The target is the chaperone protein SicA from a Chlamydiota bacterium.

Target sequence: MDRLKDLIAKLSRGEGPKDLESYLEDFVPNTLLKSNTLQEAYGVSRKEMSELYKKAYDYYQENRYDQSIVLFRFLVMLNPFVTKYWMGLGSSQQLLKQYEKALHSYAIWALLDGKNPAPHFQASECYAALANRVEGNKALKEALERTTNKPVYKQLREEVERCLQQQS

Starting minibinder: MRRSRKEIKEEIDRLFDEVFKALTSRSPSSISEEKKRAFIVFLVFYMFAMDFAESSDDDDVIEALNIYLRKYSKLQKEFLKE

The two are predicted to dock like this:
Amino acid sequence: MDRLKDLIAKLSRGEGPKDLESYLEDFVPNTLLKSNTLQEAYGVSRKEMSELYKKAYDYYQENRYDQSIVLFRFLVMLNPFVTKYWMGLGSSQQLLKQYEKALHSYAIWALLDGKNPAPHFQASECYAALANRVEGNKALKEALERTTNKPVYKQLREEVERCLQQQS
Amino acid sequence: MRRSRKEIKEEIDRLFDEVFKALTSRSPSSISEEKKRAFIVFLVFYMFAMDFAESSDDDDVIEALNIYLRKYSKLQKEFLKE
């Protein structure tokens, strides 16, 4: 409890503490070998995770993307299987023009939410900013496929079709 | 064998890229839930290993990273054989 609050404060200041090293040492054994998360291993409650997420989201809403990235990275370290953490991280990275890092976050978001066209569309925007037409077109096609026969994605589908016409 | 900080960072990049390329070459629907977990674990590990390598100049810390990279690259190689 107190260890977690201290670590969050250090990470918010951009410090590389001994506690981060400890988290790195524990990560693979708990999440791969024990089928745990560090959230579970360290006893971090759902309420504490929600409070941390709200803080990250508030920084994002205030356009303080450097601060939101720090907190979203901590959230994915504690539990990397929550889609909204990767969405928030990727969006913050993209807005800071960290396009390659955003692409990594969006790929994990896409893996966790395989039917959602949104991470593929966001990836296409990152590839466009990197002038990578081949991967950009691939990402747009992945997004297009996931909008098929889904009225909720009508607006996104139209945007994807427009982007594909421009890149063809 | 000892590695410099730069060599550690290059190895992290290489190992991350190997997993990332394997992930993005697959249809998400074709990946089992167990494999999804492993992909995420390796990618997240290398993301934070890079942060650690960039923020630390302590030789003992760099050597610890080297040990963990050797251990988990073996697990990664085994995982990616499928």

All structures and effects on binding described here were computed, not measured.

## Candidate 1

The p.Leu65Lys, p.Tyr72His variant was predicted to bind far worse than the starting design, which remained the running best. In helix 3, binder Leu65 had grazed target Leu24, and Tyr72 had rested on target Val28. Polar replacements may have suited these hydrophobic neighbours poorly, but no reliable pose emerged.

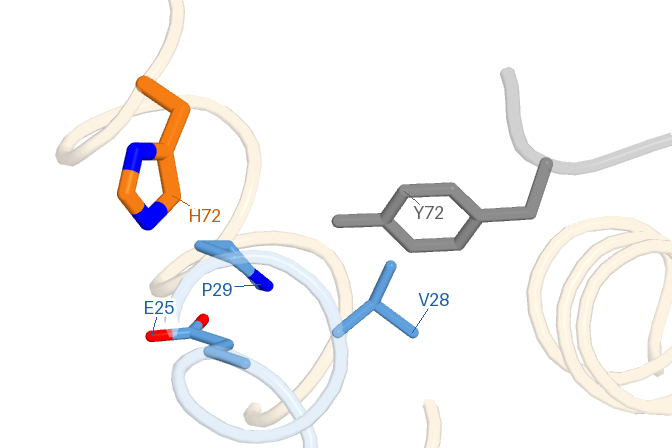
The p.Tyr72His variant overlaid on the earlier pose near target Glu25, Val28 and Pro29, with the old side chain gray, the new orange and target residues blue. The close-ups each come from a single predicted structure, whose polar contacts are dashed; the discussion ignores those that don't recur across predictions.

## Candidate 2

The p.Pro28Gly, p.Tyr72Asp variant was expected to lose much affinity and was discarded. The binder's loop proline had brushed target Arg146; neither new residue held a steady contact. Glycine may have loosened the loop, while aspartate offered target Val28 little hydrophobic surface.

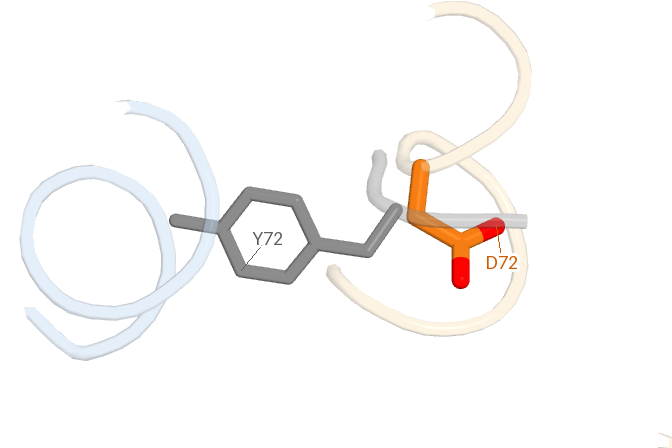
The p.Tyr72Asp site, with the old binder overlaid on the new pose and no target residue close enough to draw.

## Candidate 3

For p.Arg37Trp with p.Phe48Arg, the prediction was a large affinity loss, and neither was kept. In helix 2, binder Arg37 had hydrogen-bonded to the backbone of target Thr31, and Phe48 had lain against target Arg73, Val76 and Met77. The variant had no dependable pose, though losing that bond or placing positive charge beside target Arg73 could have contributed.

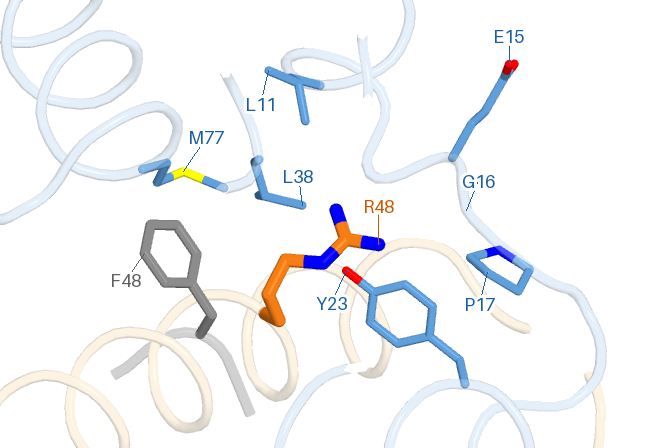
The p.Phe48Arg site, with target residues including Leu11, Tyr23 and Met77.

## Candidate 4

Benchmarked against the running best, p.Asp51Phe with p.Tyr72Phe ranked lower for predicted binding and was dropped. Binder position 51, in helix 2, exchanged a salt bridge with target Arg73 for packing against that residue and Leu11. Binder Phe72, lacking only tyrosine's hydroxyl, no longer held target Val28. Either change could have been responsible.

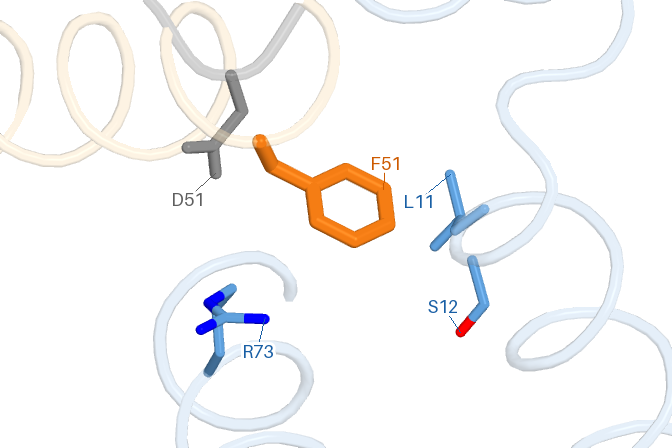
The p.Asp51Phe site beside target Leu11, Ser12 and Arg73.

## Candidate 5

Against the target, p.Phe16His with p.Tyr72Arg performed worse in the model than the running best, which stood. In helix 1, binder His16 retained contact with target His104 and added a hydrogen bond, but Arg72 only skimmed target Leu24 and Val28. The pose shifted, and new salt bridges from binder Lys71 to target Glu21 and Glu25 apparently did not offset lost packing.

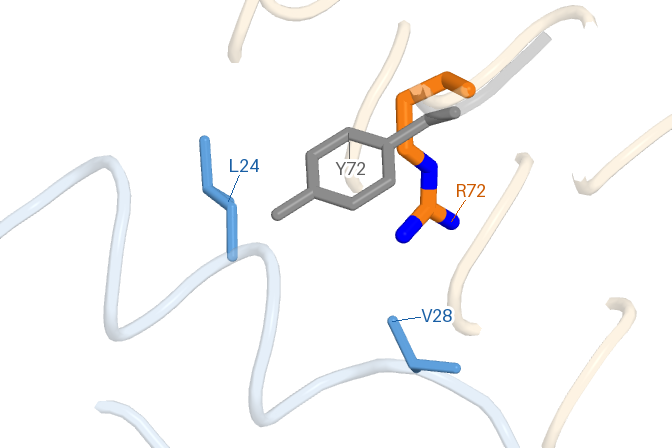
The p.Tyr72Arg site near target Leu24 and Val28, with the old binder overlaid on the new pose.

## Candidate 6

Modelled with the target, p.Phe52Tyr with p.Tyr72Leu seemed a weaker binder and was set aside. Binder position 52, in helix 2, moved from target Glu21 and Leu24 to Leu20. Binder Leu72 scarcely reached target Val28, suggesting that hydrophobicity alone could not replace tyrosine's shape.

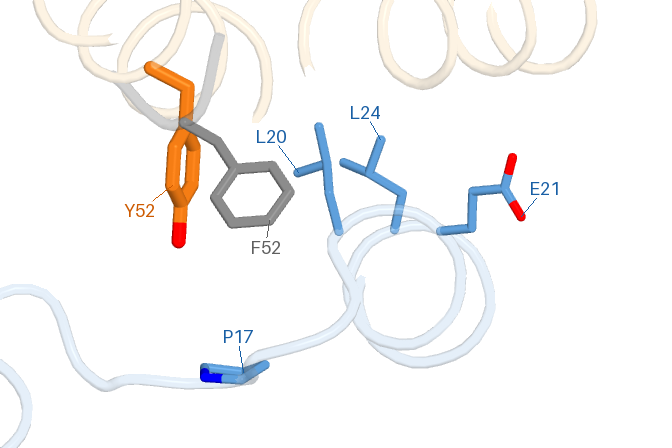
The p.Phe52Tyr site among target Pro17, Leu20, Glu21 and Leu24.

## Candidate 7

The p.Phe16Met, p.Arg37Asn variant was predicted to be a worse binder than the running best and went no further. Binder Met16 still touched target His104. Binder Asn37 preserved packing on target Phe81 but lost the backbone hydrogen bond to target Thr31, plausibly because asparagine was too short.

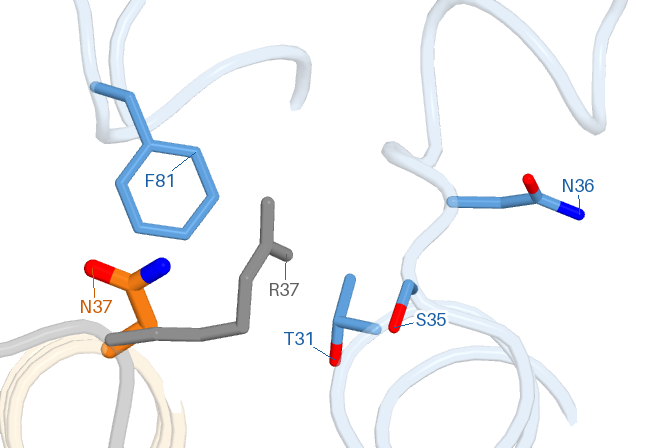
The p.Arg37Asn site near target Thr31, Ser35, Asn36 and Phe81.

## Candidate 8

The p.Phe16Gln, p.Asp51Phe variant was expected to gain affinity and became the running best. Binder Gln16 stayed against target His104, while Phe51 again replaced the salt bridge with packing on target Leu11 and Arg73. An aromatic ring can cover both leucine and arginine's aliphatic stem. The contrast with candidate 4 suggested that p.Tyr72Phe had been costly there, that p.Phe16Gln helped here, or both.

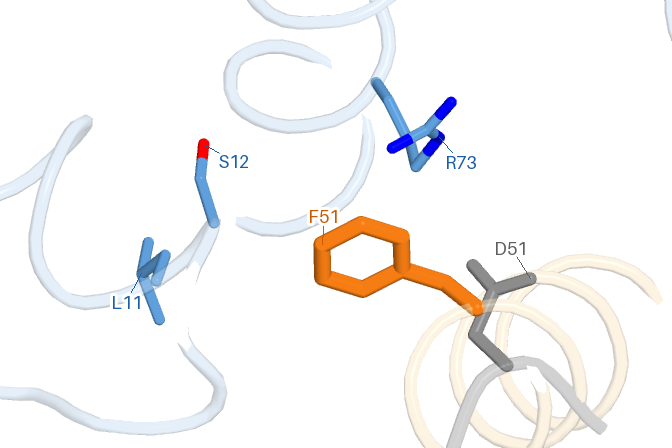
The p.Asp51Phe site with target Leu11, Ser12 and Arg73.

## Candidate 9

For p.Met47Phe with p.Val61Met, the computed result was an affinity loss, so neither was retained. In helix 2, binder Phe47 touched target Arg73 and Val76, as methionine had. In helix 3, Met61 lost valine's contact with target Leu20. Both larger side chains may have fitted less well, since neither gained a partner.

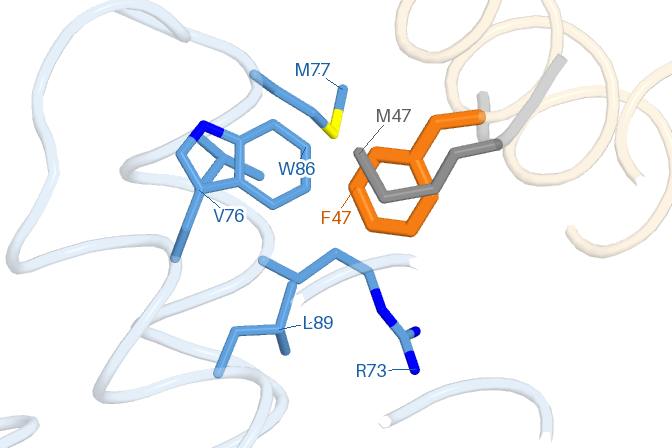
The p.Met47Phe site among target Arg73, Val76, Met77, Trp86 and Leu89.

## Candidate 10

Compared with the running best, p.Gln16Ser with p.Phe45His ranked far lower for predicted binding and was rejected. Binder Gln16 had contacted target His104, and Phe45, in helix 2, had occupied the patch of target Leu24, Phe27 and Val28. Histidine was probably too polar there, but without a trustworthy pose, serine's share remained unknown.

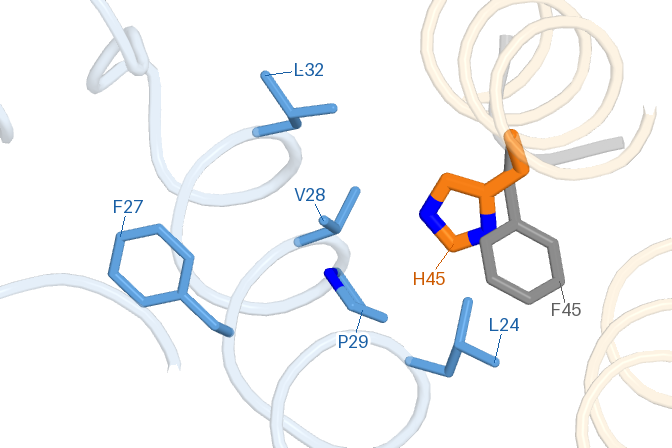
The p.Phe45His site near target Leu24, Phe27, Val28 and Leu32.

## Candidate 11

In the model, p.Leu75Gly with p.Phe79Met performed worse than the running best and was not adopted. In helix 3, binder Leu75 had lightly touched target Val28 and Leu32, while Phe79 had covered target Leu32 and Leu33. Neither replacement kept a stable contact, and glycine may also have weakened the helix.

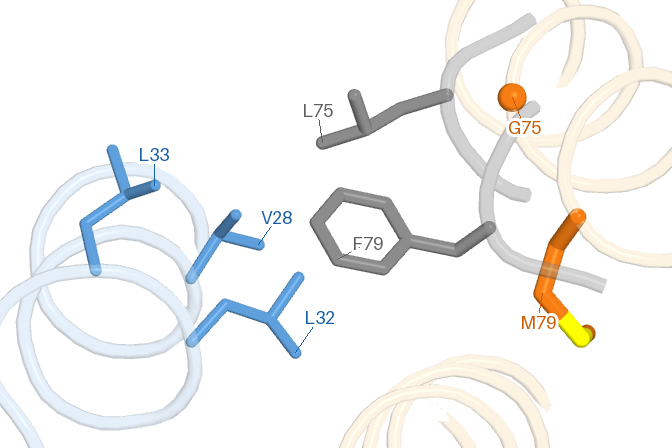
The p.Phe79Met and p.Leu75Gly sites near target Val28, Leu32 and Leu33.

## Candidate 12

Modelled in complex, p.Tyr68Pro with p.Tyr72Trp appeared a much weaker binder and was discarded. In helix 3, binder Pro68 kept target Leu24 and Glu25 but lost Glu21. Binder Trp72 retained target Pro29 but gave up the packing on Val28 and the backbone hydrogen bond to Glu25 that tyrosine made in the running best. Proline may also have distorted the helix.

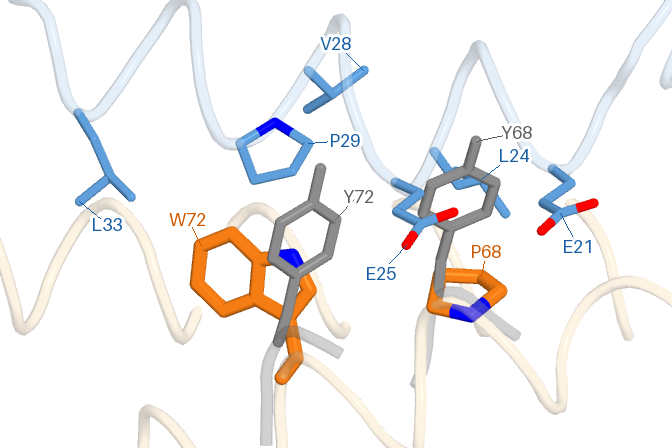
The p.Tyr72Trp and p.Tyr68Pro sites, with target residues including Leu24, Glu25, Val28 and Pro29.

## Candidate 13

The p.Gln16Leu, p.Phe42Ile variant was predicted to bind far worse than the running best and was dropped. Binder Leu16 maintained contact with target His104, whereas Ile42, in helix 2, lost phenylalanine's hold on target Leu32. Shorter, branched isoleucine may have lacked the reach, though its effect was not isolated.

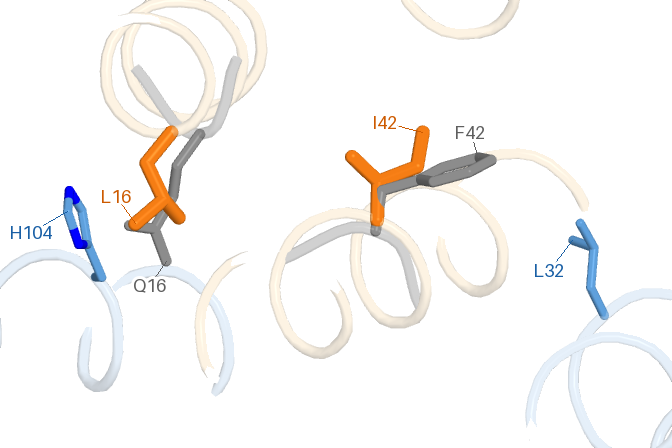
The p.Gln16Leu and p.Phe42Ile sites with target His104 and Leu32.

## Candidate 14

The p.Phe39Leu, p.Phe79Met variant was expected to lose considerable affinity, leaving the running best unchanged. Binder position 39, in helix 2, lost its marginal contact with target Leu111. Binder Met79 again failed to hold target Leu32 and Leu33, suggesting that a broad ring suited those leucines better than a flexible chain.

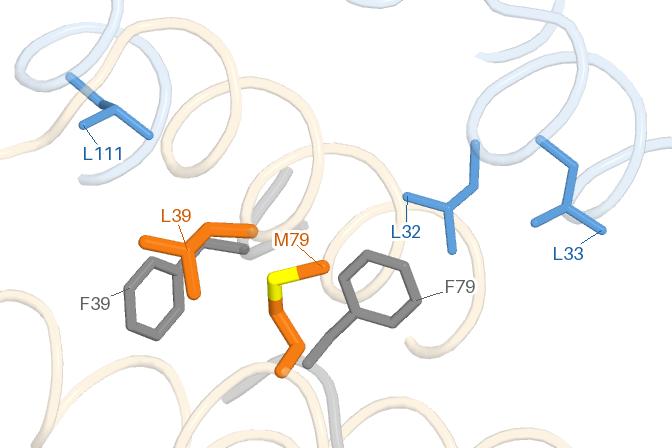
The p.Phe79Met and p.Phe39Leu sites with target Leu32, Leu33 and Leu111.

## Candidate 15

For p.Val41Asn with p.Phe52Ile, the prediction was a large affinity loss, and the pair was rejected. In helix 2, binder Asn41 gained a hydrogen bond to the backbone of target Thr31 but lost valine's packing on target Phe27 and Val28. Binder Ile52 touched target Leu20, Glu21 and Leu24, where phenylalanine in the running best met only Leu20. Putting an amide in valine's hydrophobic site was the likelier cost.

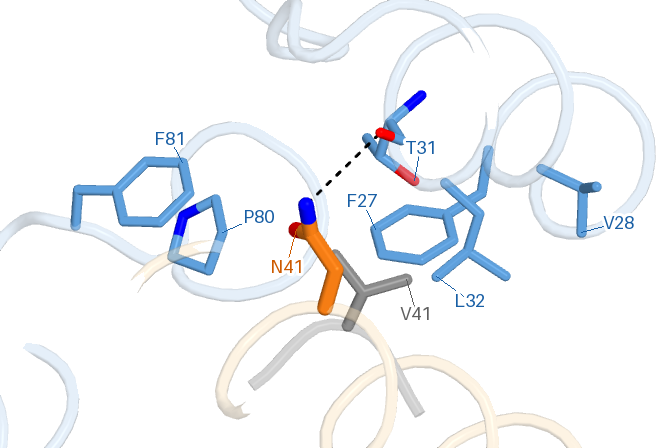
The p.Val41Asn site among target Phe27, Val28, Thr31 and Leu32.

## Candidate 16

Benchmarked against the running best, p.Phe52Met with p.Tyr68Ile ranked far lower for computed binding and was set aside. Binder Phe52 had contacted target Leu20, and Tyr68 had spanned target Glu21, Leu24 and Glu25. Isoleucine lacked a polar tip for those glutamates, but the pose was too uncertain to establish a cause.

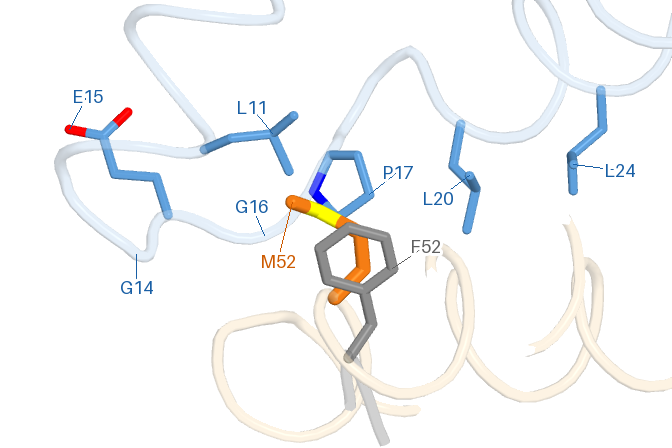
The p.Phe52Met site, with target residues including Pro17, Leu20 and Leu24.

## Candidate 17

Against the target, p.Pro28Ile with p.Phe52Ile was predicted to outperform the running best, and both substitutions were kept. The binder's loop proline had only brushed target Glu142 and Arg146; Ile28 instead settled onto target Ala110 and Leu111, a natural hydrophobic match. Binder Ile52 again extended its contacts from target Leu20 to Glu21 and Leu24. Neither could be credited alone, but the result reinforced the suspicion of p.Val41Asn in candidate 15.

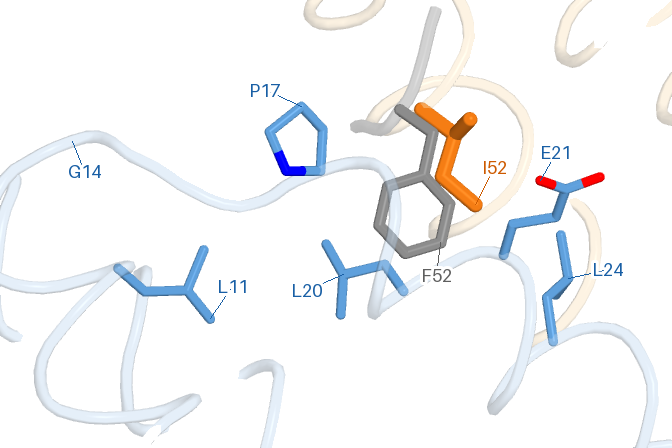
The p.Phe52Ile site, with target residues including Leu20, Glu21 and Leu24.

## The resulting design

The best design overall carried p.Phe16Gln, p.Pro28Ile, p.Asp51Phe and p.Phe52Ile. It was predicted to bind far better than the start, with a confidently modelled interface.

Final sequence: MRRSRKEIKEEIDRLQDEVFKALTSRSISSISEEKKRAFIVFLVFYMFAMFIAESSDDDDVIEALNIYLRKYSKLQKEFLKE

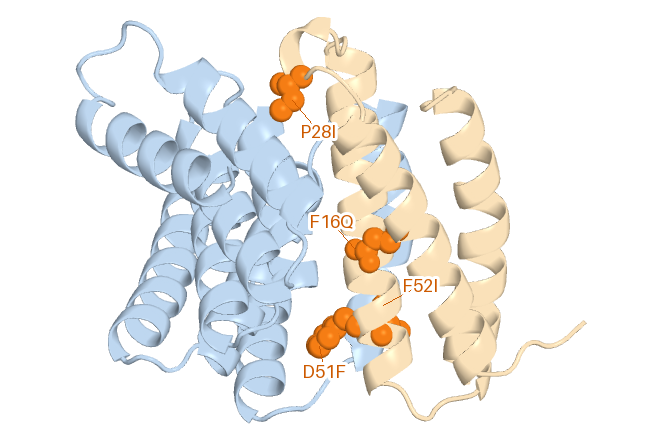
The whole final complex, with the target pale blue, the binder pale orange and side chains differing from the start as orange spheres.

## What SicA wants from a binder

The predictions favored a largely hydrophobic helix 2, although paired substitutions left individual contributions uncertain. Binder Ile40 lay against target Pro80, Phe81, Ile108, Leu111 and Leu112. Binder Val41, Phe42, Val44 and Phe45 covered target Leu24, Phe27, Val28, Thr31, Leu32 and Trp86, while Met47 and Phe48 met around target Arg73. At binder position 51, a ring could stand in for the salt bridge, and isoleucine suited positions 28 and 52 in combination.

At the flanks, the models favored long, polar binder Arg37 for the backbone of target Thr31 and accommodated Gln16 beside target His104. Helix 3 fared best with Tyr68 at target Glu25, Tyr72 over target Val28 and Pro29, and Phe79 on target Leu32 and Leu33.

The predictions argued against polar or charged residues at binder positions 41, 45 and 48, against glycine or proline within helix 3, and against replacing Phe42, Tyr68, Tyr72 or Phe79. Variants that gained hydrogen bonds or salt bridges while giving up hydrophobic packing were predicted to bind more weakly.